The target is an acylphosphatase from Methanomicrobiales: MKTVEIKITGRVQGIGMRNCIRHLAGKLNIRGEVMNLPDGAVRIVATLDPILLDKFISTIYGCPRALIKDIETAEIQTRSFREFSILKTDD

The starting design is a 64-residue minibinder: MSIRRRFRISEKRAKRLMKKFGVSKGEARGIIFSARRNKKFKSKEEFASFLEKNGRTIYRLLFN

The site comprises a helical stretch of the target, from Asp54 to Gly62, and a nearby loop and strand. The binder sets its second and third helices against the helical stretch and its N-terminal loop along the strand. All structures and outcomes here are computed, and no binding has been measured.

The first variant combines Phe7Ile and Phe33Ile. Binder Phe7 shares a backbone hydrogen bond with target Ile71, while Phe33, in the second helix, rests against target Asp54, Ile57, Ser58 and Tyr61. Modelling suggests that the pair greatly hinders recognition. No reliable placement emerges, perhaps because isoleucine cannot cover the surface that a ring does.

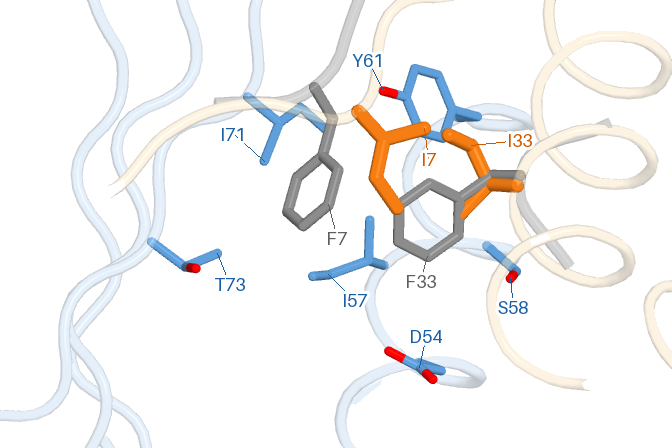
Phe7Ile and Phe33Ile overlaid on the earlier pose near target Ile57, Tyr61 and Ile71, with old side chains gray, new ones orange and target residues blue. Here and below, any dashes link polar atoms that lie close in one sampled model; a bond that most other predictions lack is treated as absent in the text.

Next come Ile9Phe, in the loop, and Phe33Tyr. Both original residues touch target Tyr61. This variant is predicted to bind better and becomes the best design so far. Both new rings keep their predecessors' partners, while binder Phe7 loses its backbone bond and Arg8 leaves the like charge of target Lys69. Fuller aromatic packing may explain the gain.

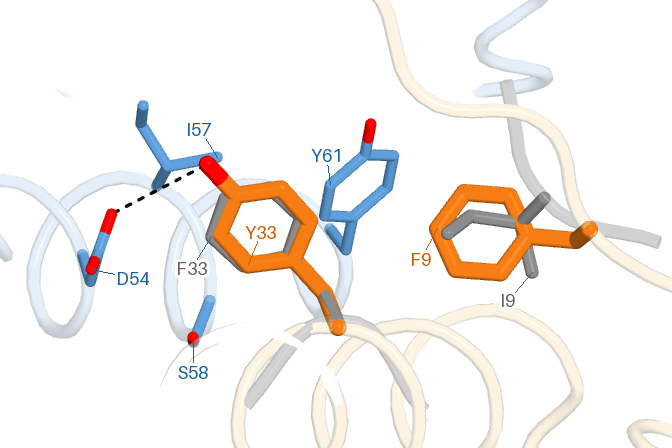
Ile9Phe and Phe33Tyr beside target Asp54, Ile57, Ser58 and Tyr61.

Arg29Lys and Ile32Ser alter the second helix. Arg29 lies against target Tyr61 and hydrogen-bonds to the backbone of target Ile68, whereas Ile32 makes no lasting contact. Predicted binding drops sharply. Lys29 keeps the packing but loses the bond, although binder Ile3 gains a backbone bond to target Thr73. Lysine may lack the reach, and serine may weaken the binder's fold.

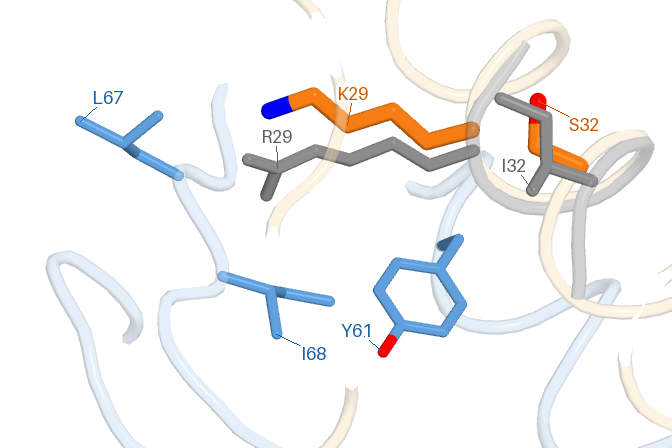
Arg29Lys and Ile32Ser with target Tyr61, Leu67 and Ile68.

In the third helix, Leu61Tyr replaces a residue that grazes target Lys55, and Phe63Trp one that covers target Thr59 and Gly62. Predicted affinity goes up, and both replacements are carried forward. Binder Tyr61 packs against Lys55 and makes a backbone hydrogen bond to it. Trp63 retains its packing and bonds to the Thr59 backbone, plausibly through the indole NH that phenylalanine lacks. Either replacement could be responsible.

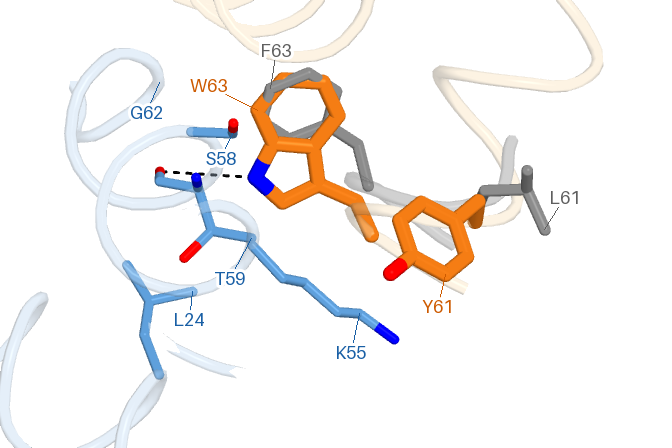
Leu61Tyr and Phe63Trp among target Leu24, Lys55, Thr59 and Gly62.

Arg6Tyr is then paired with Leu62Phe. Arg6 leans on target Asp70, and Leu62 on target Ser58 and Thr59. The modelled interface is likely much worse than that of the best design so far. The binder's position becomes uncertain, so lost charge attraction and crowding are only possible causes.

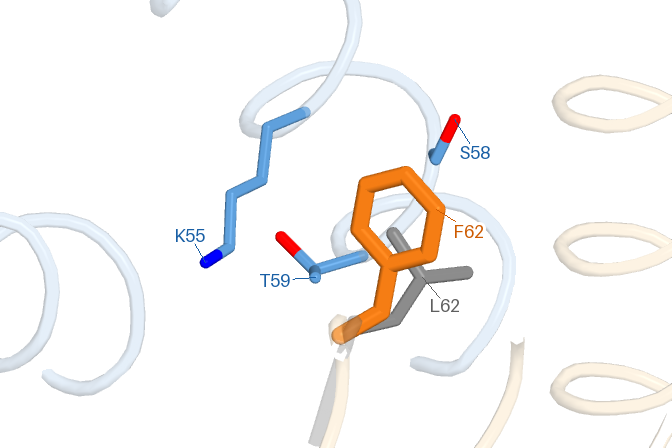
Leu62Phe beside target Lys55, Ser58 and Thr59.

Arg29Asp and Tyr61Trp change the binder residues bonded to target Ile68 and Lys55, respectively. The prediction is a loss of binding. Trp61 preserves the Lys55 contacts, and Asp29 still meets target Tyr61 but forfeits the Ile68 bond. This points to position 29, where a carboxylate cannot donate hydrogen bonds as arginine does.

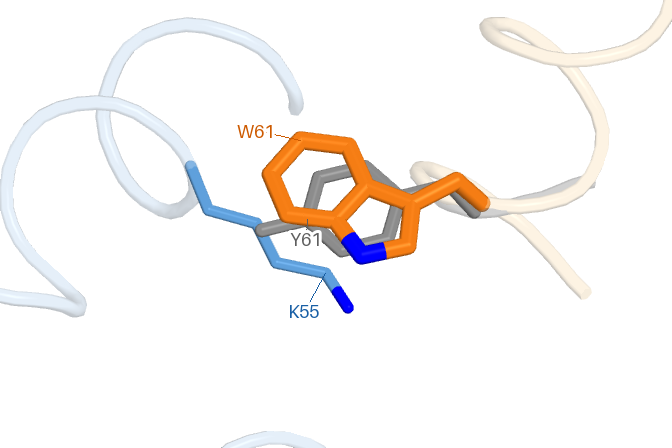
Binder Tyr61Trp beside target Lys55.

Another variant joins Glu27Arg to Leu62Phe. Glu27 brushes target Tyr61 and Gly62, and Leu62 sits on the target helix. Modelling suggests that recognition is severely hindered, and yields no dependable complex. Both variants containing Phe62 fare badly, which casts suspicion on the ring without isolating it.

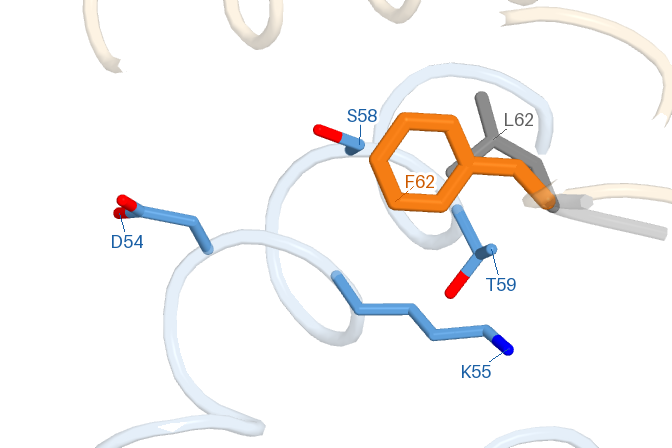
Leu62Phe with target Asp54, Lys55, Ser58 and Thr59.

Tyr33Leu and Leu62Arg replace two residues that meet target Ser58, with Tyr33 also covering target Ile57 and Tyr61. The variant is expected to bind far worse. Its contacts cannot be assigned, but removing a broad ring and putting charge into a packed position could both be costly.

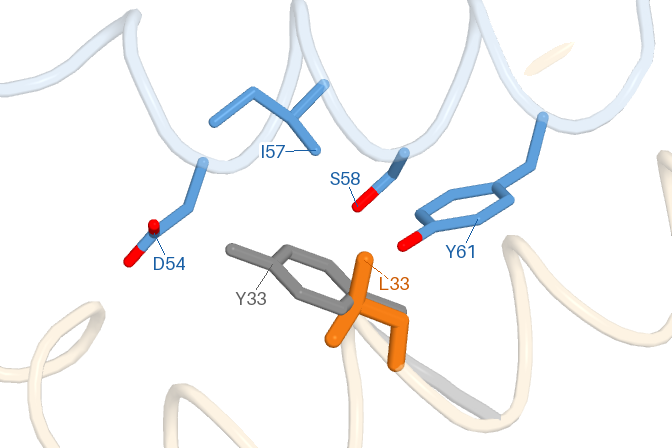
Tyr33Leu overlaid on the earlier pose, with target Asp54, Ile57, Ser58 and Tyr61.

Tyr33Leu returns with Leu62Tyr, altering the same contacts around target Ser58. Computed binding falls steeply, again without a trustworthy placement. A ring at position 62 apparently does not make up for the one removed at 33.

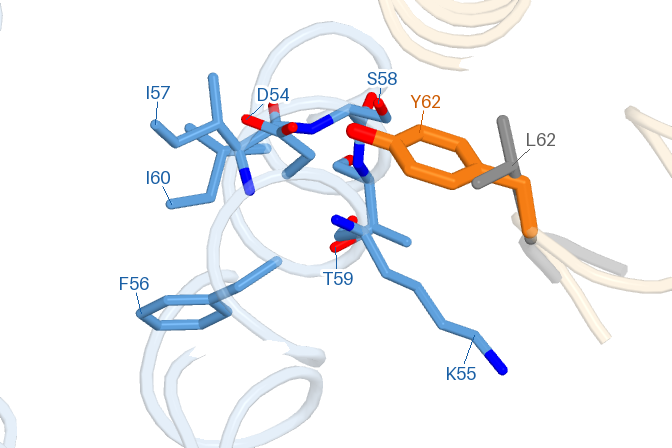
Leu62Tyr overlaid on the earlier pose, with target residues Asp54 through Ile60.

Leu62Tyr is also combined with Gly26Leu, at a glycine that just reaches target Tyr61 and Gly62. Predicted affinity goes far down. No convincing complex forms, possibly because both replacements add bulk where the helices approach closely.

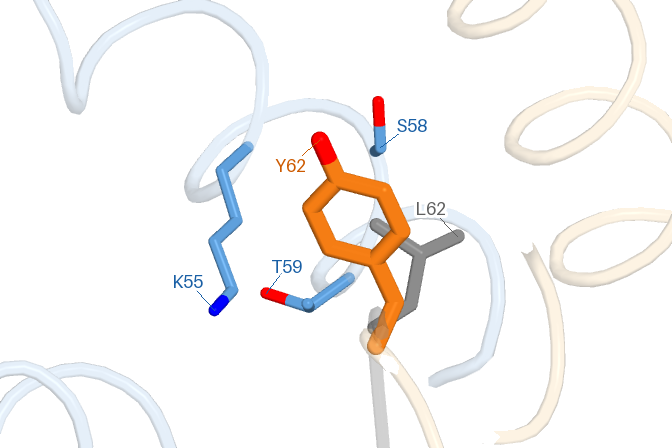
Leu62Tyr overlaid on the earlier pose, with target Lys55, Ser58 and Thr59.

Ser34Tyr and Tyr61Phe follow. Ser34 skims target Ser58, and binder Tyr61 holds target Lys55. The modelled interface is about as good as that of the best design so far, which is retained. Tyr34 adds packing against target Asp54, Lys55 and Ser58 without evident benefit. Phe61 keeps the packing and backbone bond, suggesting that the hydroxyl there is dispensable.

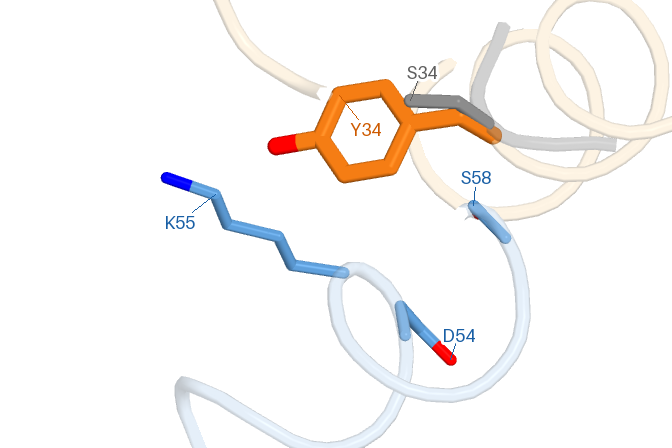
Ser34Tyr beside target Asp54, Lys55 and Ser58.

Ser2Glu changes a residue in faint contact with target Ala74, and Leu62Val shortens the side chain on target Ser58 and Thr59. The prediction is a large loss. Glu2 grazes target Thr73, Val62 keeps its partners, and binder Tyr33 gains a hydrogen bond to target Asp54. These contacts do not explain the loss, though branched valine may fit less snugly or suit the helix poorly.

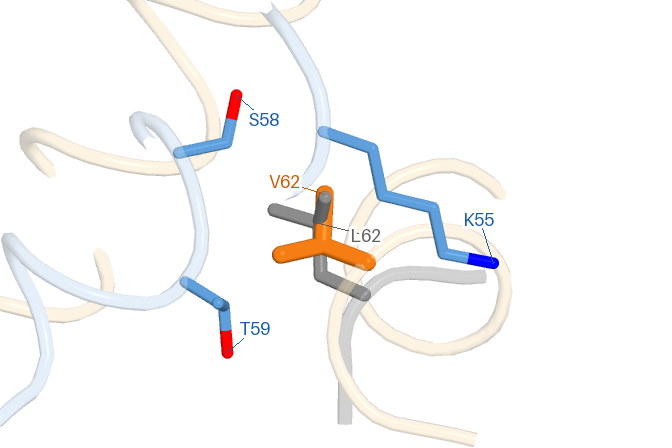
Leu62Val beside target Lys55, Ser58 and Thr59.

Ser2Asn and Glu27Asn affect the rim, near target Ala74 and target Tyr61 and Gly62, respectively. Modelling suggests little effect on recognition, and neither is kept. Asn2 brushes target Ala74 and Glu75, and Asn27 target Gly62, contacts probably too light to matter.

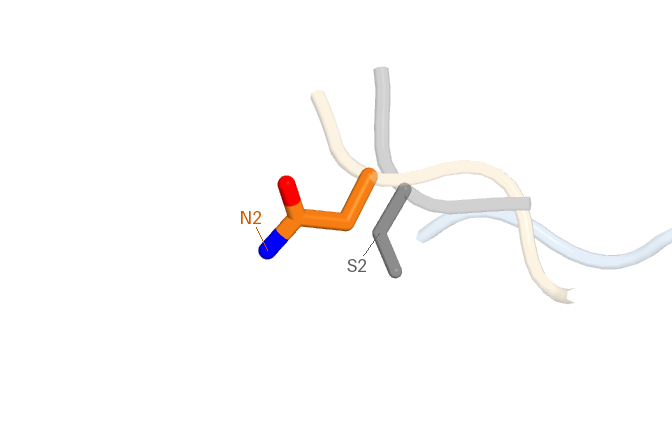
Ser2Asn, with no target residue close enough to draw.

Ser34Ala, near target Ser58, accompanies Arg37Lys, at an arginine salt-bridged to target Asp54. The variant is predicted to bind much as before and is set aside. Ala34 still skims Ser58, while Lys37 touches Asp54 without the bridge. That ion pair may contribute little, as is common where water competes for the charges.

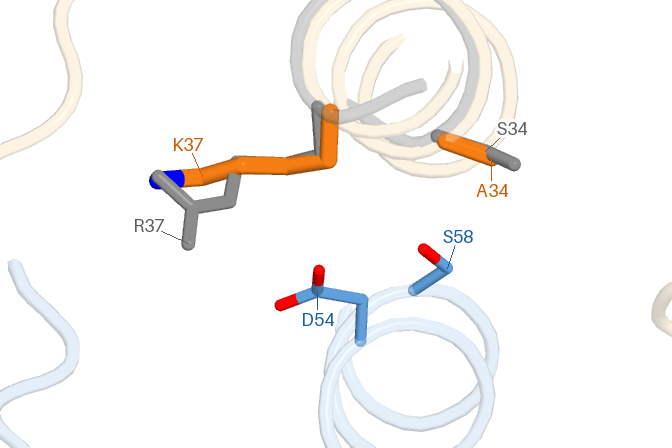
Ser34Ala and Arg37Lys with target Asp54 and Ser58.

Ser2Asn next appears with Tyr33Asp, which replaces the ring over target Ile57, Ser58 and Tyr61. Predicted binding drops greatly. The binder shifts, leaving Asn2 near target Glu72 and Thr73. Asp33 bonds to Ser58 and touches Tyr61 but leaves Ile57, and binder Arg6 and Phe9 lose their packing. A small charged group probably suits this partly nonpolar patch poorly.

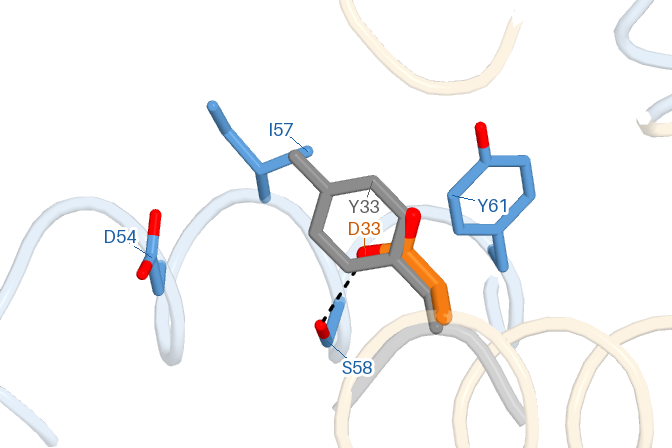
Tyr33Asp with target Asp54, Ile57, Ser58 and Tyr61.

In the loop, Ile3Lys replaces a residue grazing target Thr73, and Arg6Tyr the one against target Asp70. Predicted affinity goes down. Neither new residue holds a steady contact, consistent with the acidic Asp70 preferring arginine to tyrosine.

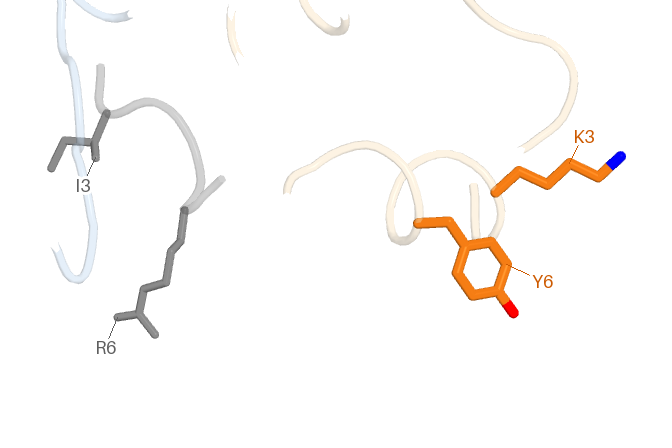
Ile3Lys and Arg6Tyr, with the old binder overlaid on the new pose and no target residue close enough to draw.

Ile3Met alters the same light contact, while Tyr33Phe removes the hydroxyl from the ring on the target helix. The modelled interface roughly equals that of the best design so far, which stays. Met3 brushes target Glu72 and Thr73, and Phe33 keeps the tyrosine's partners and adds target Asp54. The ring seems to matter more than its hydroxyl.

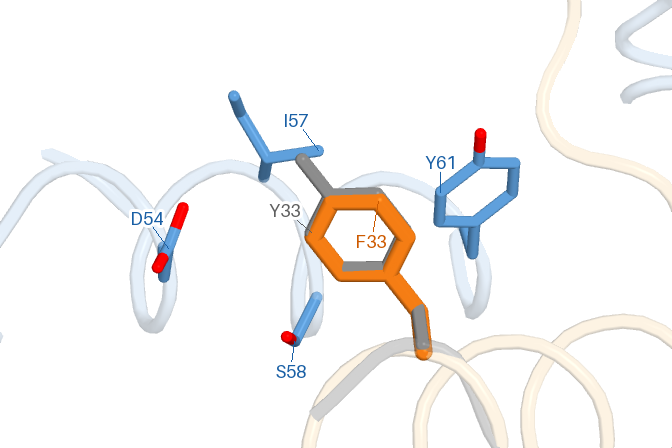
Tyr33Phe with target Asp54, Ile57, Ser58 and Tyr61.

Glu27Gln, at the rim by target Gly62, is combined with Leu62Trp, over target Ser58 and Thr59. The prediction is a large loss, with no reliable placement. Since position 27 tolerates the similar asparagine, the bulky indole is the likelier cause.

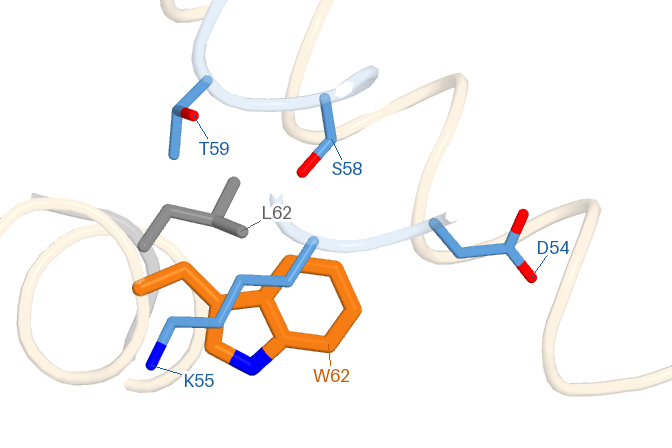
Leu62Trp with target Asp54, Lys55, Ser58 and Thr59.

The best design overall carries Ile9Phe, Phe33Tyr, Leu61Tyr and Phe63Trp, and is predicted to bind far better than the start, through a confidently modelled interface: MSIRRRFRFSEKRAKRLMKKFGVSKGEARGIIYSARRNKKFKSKEEFASFLEKNGRTIYRYLWN

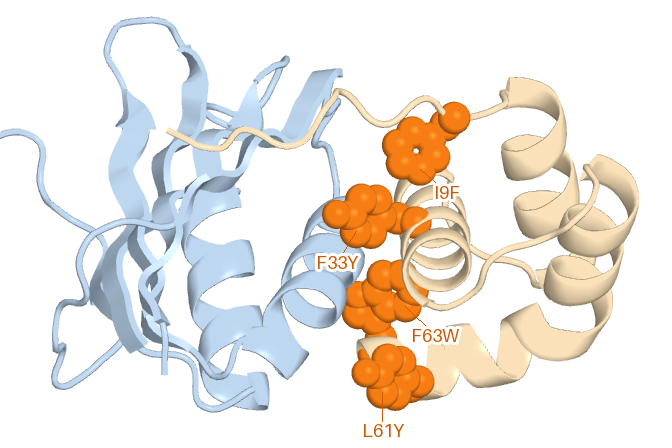
The final complex, with the target pale blue, the binder pale orange and side chains differing from the start as orange spheres.

The predictions favor a binder that covers the target helix with aromatic side chains and hydrogen-bonds to exposed backbone. Binder position 33 takes phenylalanine or tyrosine and joins Phe9 around target Tyr61. An aromatic residue at binder position 61 lies against target Lys55, and Trp63 covers target Thr59 and Gly62. Arginine is favored at 29, for the target Ile68 backbone, and at 6, beside target Asp70. Binder positions 2, 27, 34 and 37 accept some variation.

Leucine is the choice at binder position 62, where every variant with an aromatic, smaller or charged residue is predicted to bind far worse. The predictions also argue against aliphatic or acidic residues at 33 and against giving up Arg6 or Arg29. Because the replacements come in pairs, each of these preferences remains an inference.